User: The target is the YlqD protein from Pectinatus.

Target sequence: MDSITLQSPVTVKAKVTEKFKTDMLFNLKREIEKIDAEVSHIDKDMKQLLAEENNDMQRVSAMLQRMEEEKHKRLSYKENLNHKIADTEGLEIGAEVVQGTLQRLIEIKVGDMMPEIMNTELLVEDGKIIEMRA

Starting antibody Fv, each chain numbered sequentially: VH: EVQLVQSGAEVKKPGESLKISCKGSGYIFTLYLIAWVRQMPGKGLEWMGMIFPTIDFARYSPSFQGQVTISADKSITTAYLQWSSLKASDTAMYYCARIDFFIAPFDFYWGQGTLVTVSS VL: DIVMTQTPLSSPVTLGQPASISCRSSQSLQNSDGQEEVSWLQQRPGQPPRLLIYKASNLDSGVPDRFSGSGAGTDFTLKISRVEAEDVGVYYCMQEKLFLLTFGGGTKVEIK

All structures and shifts in binding here are computed predictions, with no measurement to confirm them. What does heavy I103D/light F99L do?

Reply: Predicted binding is improved, making this the baseline. In CDR-L3, leucine gives up the ring's contact with target V60 but keeps L50, M57 and the backbone hydrogen bond to N55. Light S32 gains a backbone bond to target Q58, while heavy F52 loses target E68. Heavy 103 has no stable contact either way, and neither mutation can be credited alone.

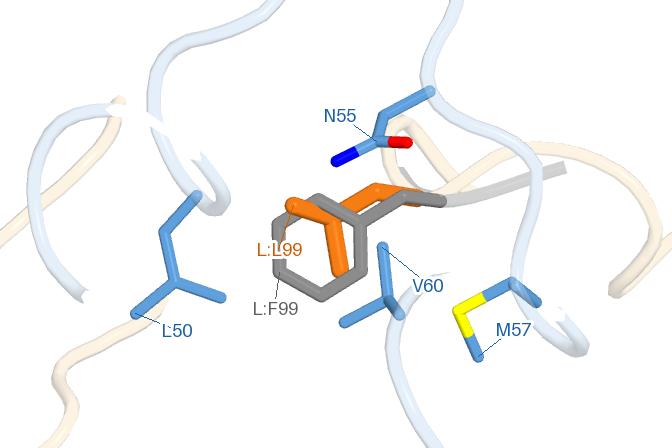
Light F99L by target L50, N55, M57 and V60, with the old side chain gray, the new orange and the target blue. Throughout, dashed lines are the polar contacts of just the one model drawn; the text follows the consensus of the predictions, so the two can differ.

User: And heavy R59L/light L101I?

Reply: It comes out behind in the prediction and cannot be placed reliably. Heavy R59 hydrogen-bonds to the backbone of target L50 and E52, which leucine's side chain cannot do. Changing light L101 may also disturb its contact with target M57.

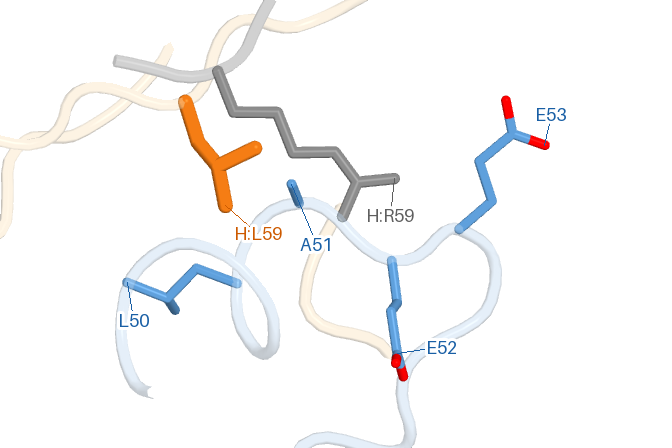
Heavy R59L by target L50, A51, E52 and E53.

User: What about heavy F57S/F106W?

Reply: Predicted affinity is lower, with no dependable structure. Serine probably sacrifices heavy F57's packing against target K47, L50 and A51, while tryptophan may crowd target M57 and S61.

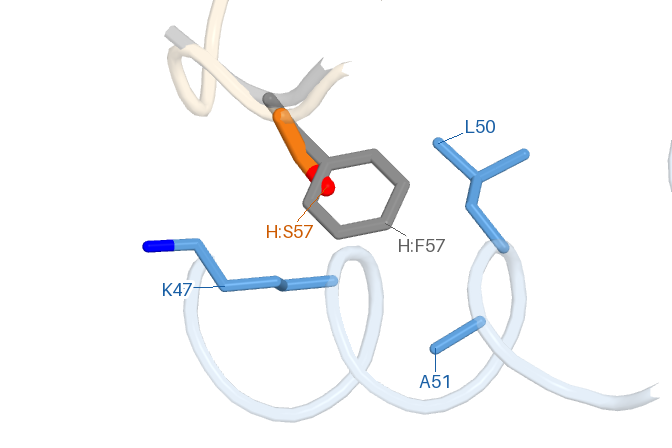
Heavy F57S by target K47, L50 and A51.

User: Heavy F102S/light L98Q?

Reply: Predicted binding is essentially unchanged, so the baseline stays. Light 98 meets target N54 either way. Heavy S102 loses the ring's contacts with target L64 and Q65 and only grazes S61. The contacts don't explain why that is tolerated.

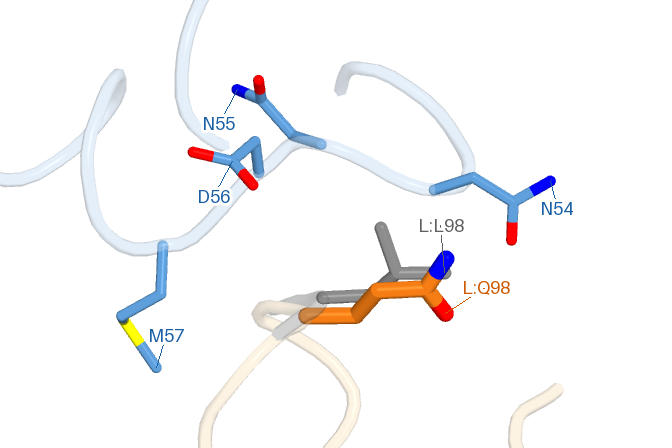
Light L98Q by target N54, N55, D56 and M57.

User: How does heavy F57I/light L98I fare?

Reply: The calculation disfavors it and leaves its placement uncertain. Isoleucine branches near the backbone, which could alter how heavy 57 fits target K47, L50 and A51, or how light 98 fits target N54.

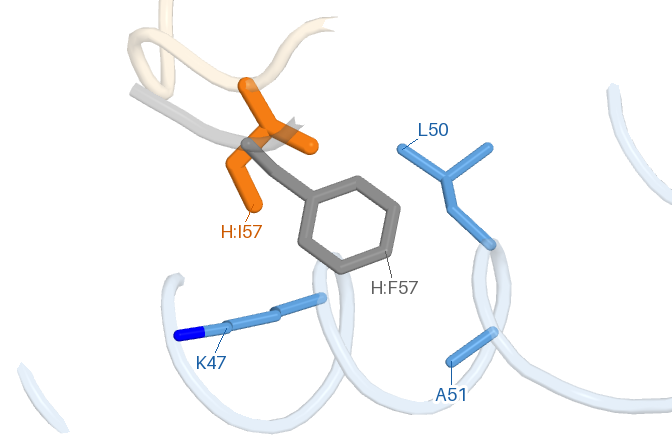
Heavy F57I by target K47, L50 and A51.

User: And heavy L31T/F52Y?

Reply: It comes out ahead in the prediction and becomes the baseline. In CDR-H2, tyrosine keeps target L50, adds L64 and hydrogen-bonds to E68. A ring tipped with a hydroxyl plausibly suits this hydrophobic patch with an acidic edge, though it isn't tested alone. Heavy 31 loses its faint touch on target E68, and light S32 its backbone bond to target Q58.

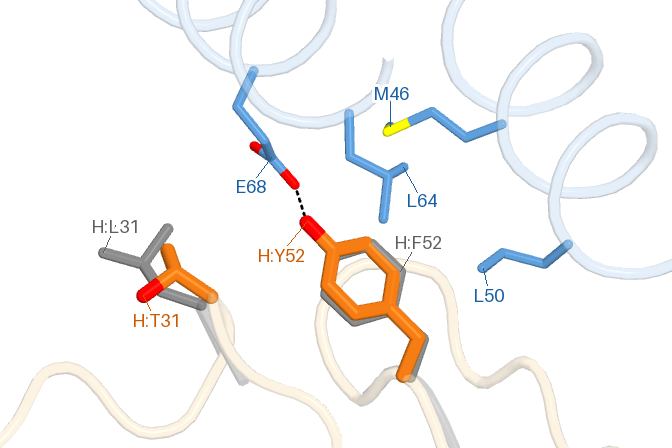
Heavy L31T/F52Y by target M46, L50, L64 and E68.

User: Heavy I99L/light L101K?

Reply: Predicted affinity is about level, and neither mutation is kept. Heavy 99 has no lasting target contact either way. Light K101 only brushes target M57, where leucine rested against it, while heavy R59 picks up target A51.

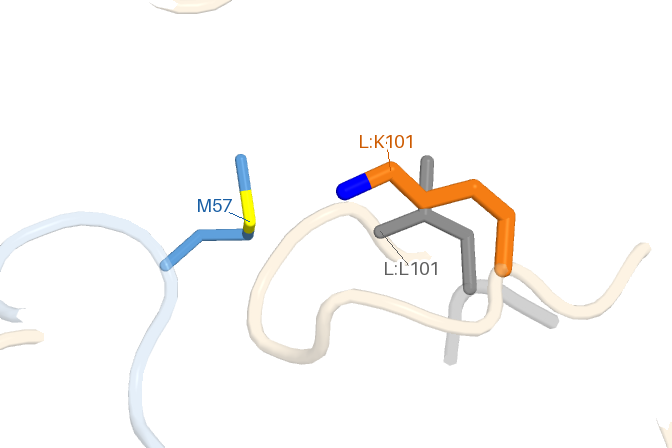
Light L101K by target M57.

User: What about heavy F57W/light L98S?

Reply: This design is less likely to bind, by the model. Tryptophan meets the same target K47, L50 and A51, so its bulk reaches nothing new. Light 98 trades packing against target N54 for a glancing contact with M57, which may contribute.

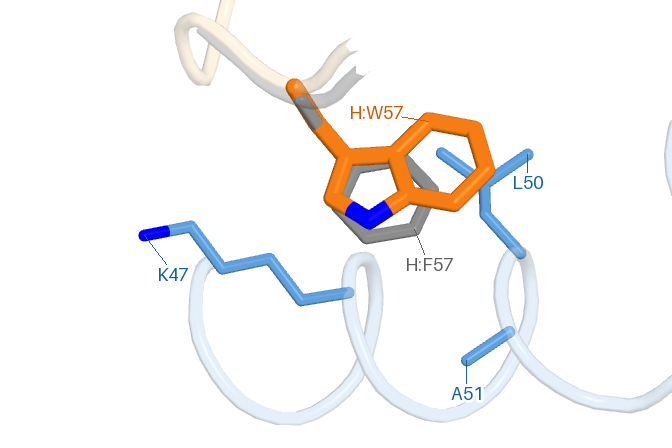
Heavy F57W by target K47, L50 and A51.

User: Heavy Y52R/I55M?

Reply: Predicted binding is sharply reduced, and no trustworthy complex emerges. Arginine could pair with target E68, but probably cannot replace the ring against L50 and L64. The longer methionine may also fit target D43, M46 and K47 less well than isoleucine.

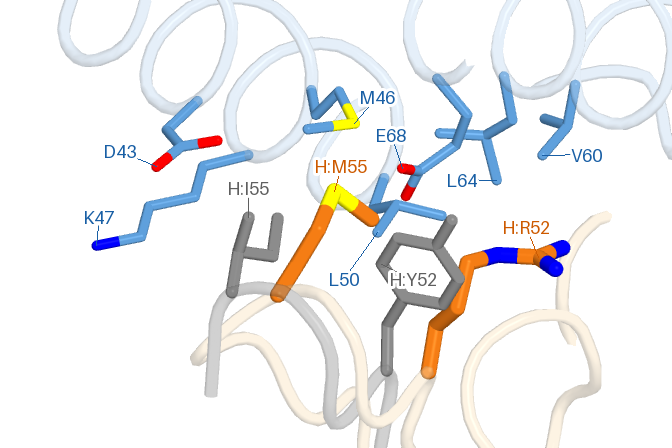
Heavy Y52R/I55M overlaid on the baseline pose, by target D43, M46, K47, L50, L64 and E68.

User: And heavy I55V/F101I?

Reply: The calculation favors it, so both mutations carry forward. The smaller valine still covers target D43, M46 and K47. In CDR-H3, isoleucine keeps target M57 and the backbone bond to S61, shedding the ring's packing against V60, S61 and L64. The benefit may be indirect: light K97 gains a salt bridge to target D56, and light S32 recovers its backbone bond to target Q58.

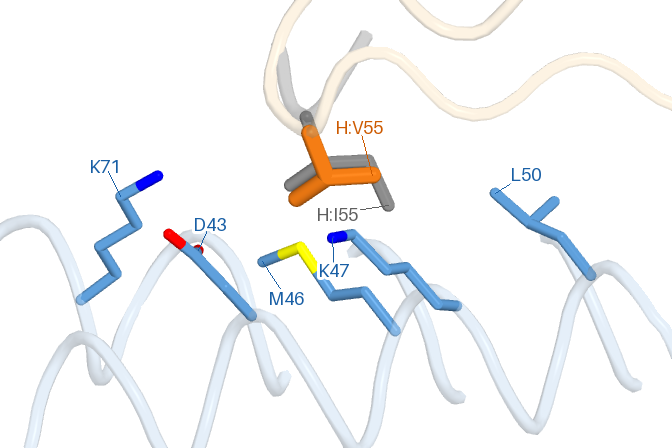
Heavy I55V by target D43, M46, K47, L50 and K71.

User: How about heavy F102S/light K97L?

Reply: Predicted affinity is much lower, with the binding geometry unresolved. Losing heavy F102's ring against target L64 and Q65 was tolerated earlier, so suspicion falls on light K97L, which removes the charge that pairs with target D56.

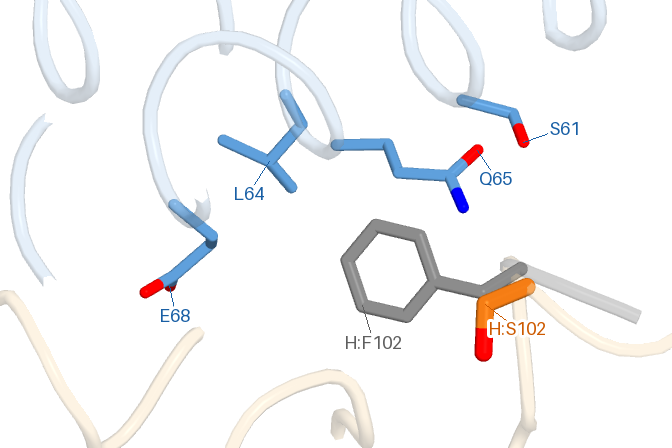
Heavy F102S overlaid on the baseline pose, by target S61, L64, Q65 and E68.

User: Heavy T54D/light K97L?

Reply: It falls far behind in the prediction, without a credible placement. Heavy T54 only skims target M46, E68 and K71, and aspartate's effect there is unclear. A second large drop with light K97L suggests that the bridge to target D56 matters.

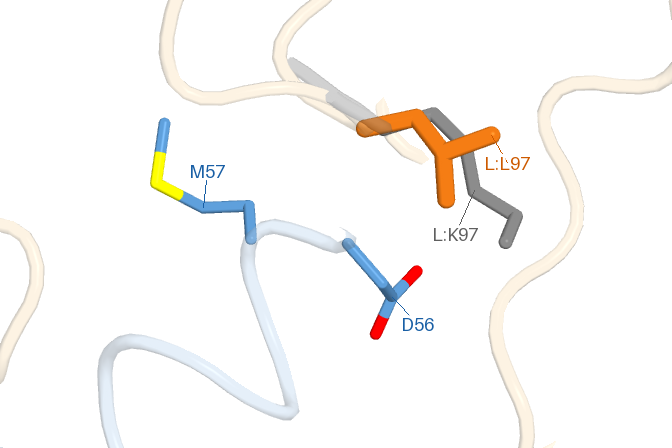
Light K97L overlaid on the baseline pose, by target D56 and M57.

User: And heavy Y52R/F102Y?

Reply: The calculation strongly disfavors it and settles on no clear arrangement. Heavy F102Y merely adds a hydroxyl to the ring beside target L64 and Q65. Losing heavy Y52's packing and its bond to target E68 seems the likelier cause.

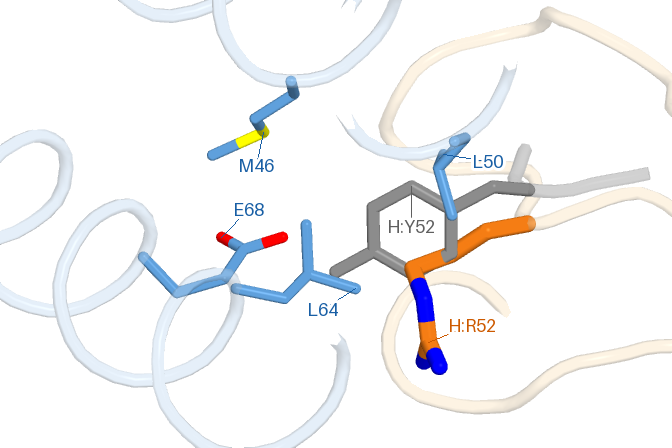
Heavy Y52R overlaid on the baseline pose, by target M46, L50, L64 and E68.

User: What about heavy M50Y/light S32Y?

Reply: It is far less likely to bind, by the model, which cannot position it reliably. In CDR-L1, the small serine bonds to target Q58 through both backbone and side chain, and a bulky ring could disrupt that. Tyrosine may also crowd heavy 50, where methionine just reaches target L50.

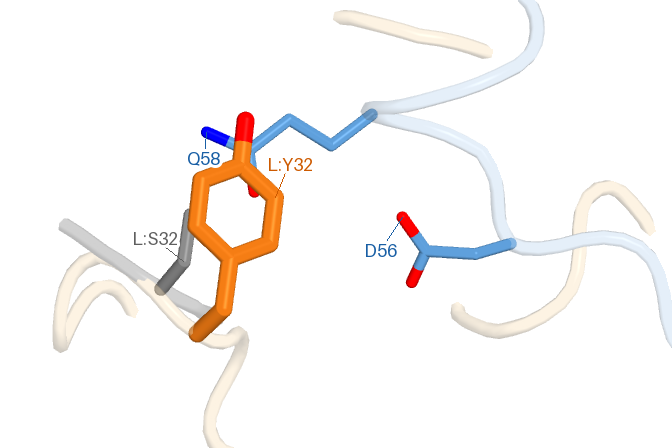
Light S32Y overlaid on the baseline pose, by target D56 and Q58.

User: Heavy F106V/light E96L?

Reply: Predicted binding is reduced. Light L96 sits against target M57 more fully than glutamate did, but the shorter heavy V106 loses that methionine. Light K97's bridge to target D56 and light S32's backbone bond to target Q58 also disappear, apparently outweighing a new hydrogen bond from heavy T54 to target E68.

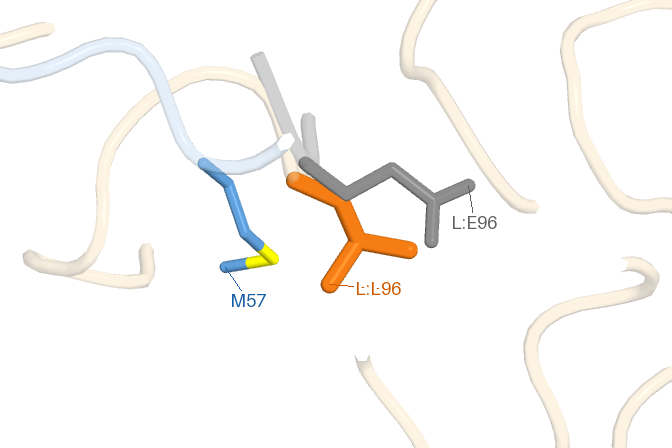
Light E96L by target M57.

User: And heavy T54D/F106V?

Reply: Predicted affinity is far lower, and the structure is uncertain. Valine probably gives up target M57 again, while aspartate brings charge near target E68 and K71. The contacts don't account for the size of the drop.

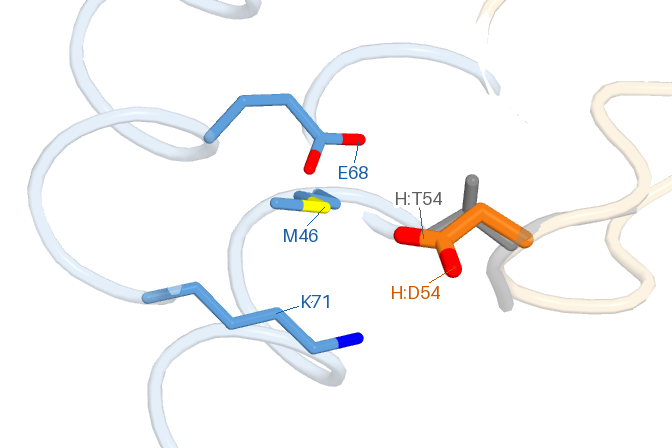
Heavy T54D overlaid on the baseline pose, by target M46, E68 and K71.

User: How about heavy T54D/F57V?

Reply: Predicted affinity is higher, giving a new baseline. Aspartate turns threonine's marginal contact with target K71 into a salt bridge, despite like charges at nearby D43 and E68. Valine keeps target K47 and L50 but loses A51, which heavy R59 picks up. Heavy Y52 adds packing against target E68, while heavy R59 loses a bridge to target E53 and light L99 loses target L50. Earlier designs with heavy T54D or other residues at heavy 57 fell behind, so the accompanying mutation probably matters.

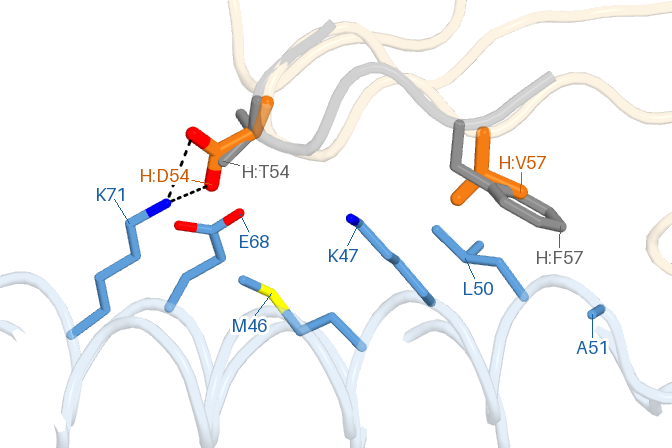
Heavy T54D/F57V by target M46, K47, L50, A51, E68 and K71.

User: Which design is best overall, and what does this target want?

Reply: Heavy L31T/F52Y/T54D/I55V/F57V/F101I/I103D with light F99L comes out far ahead of the start in the prediction, with moderate confidence in its interface.

Its sequence: VH: EVQLVQSGAEVKKPGESLKISCKGSGYIFTTYLIAWVRQMPGKGLEWMGMIYPDVDVARYSPSFQGQVTISADKSITTAYLQWSSLKASDTAMYYCARIDIFDAPFDFYWGQGTLVTVSS VL: DIVMTQTPLSSPVTLGQPASISCRSSQSLQNSDGQEEVSWLQQRPGQPPRLLIYKASNLDSGVPDRFSGSGAGTDFTLKISRVEAEDVGVYYCMQEKLLLLTFGGGTKVEIK

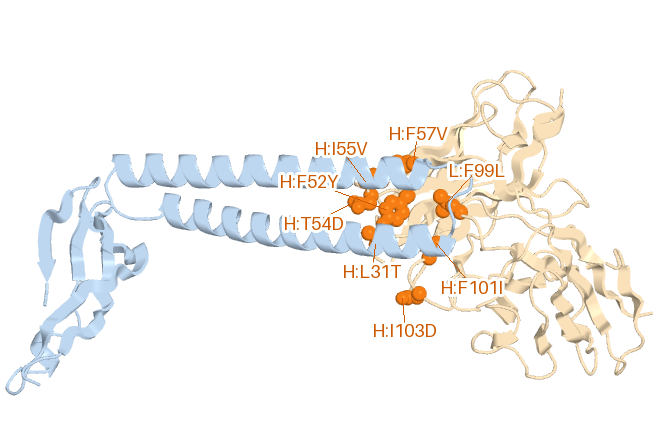
The final complex, with the target pale blue, the binder pale orange and mutated side chains as orange spheres.

The predictions favor a CDR-H2 that mixes packing with polar bonds: tyrosine at heavy 52 for target L50, L64 and E68, compact valine at heavy 55, and arginine at heavy 59 for the target backbone. Aspartate at heavy 54, facing target K71, is favored only alongside heavy V57 among the pairings tried.

They also favor hydrophobic side chains around target M57, from heavy I101, heavy F106 and light L99. Beside these, light K97 supplies a positive charge for target D56, and the small, polar light S32 and D33 hydrogen-bond to target Q58. The ring at heavy 102 appears more dispensable.

Designs with heavy Y52R, R59L or F106V, or light K97L or S32Y, are disfavored, though each mutation appears only in pairs, so individual blame remains an inference.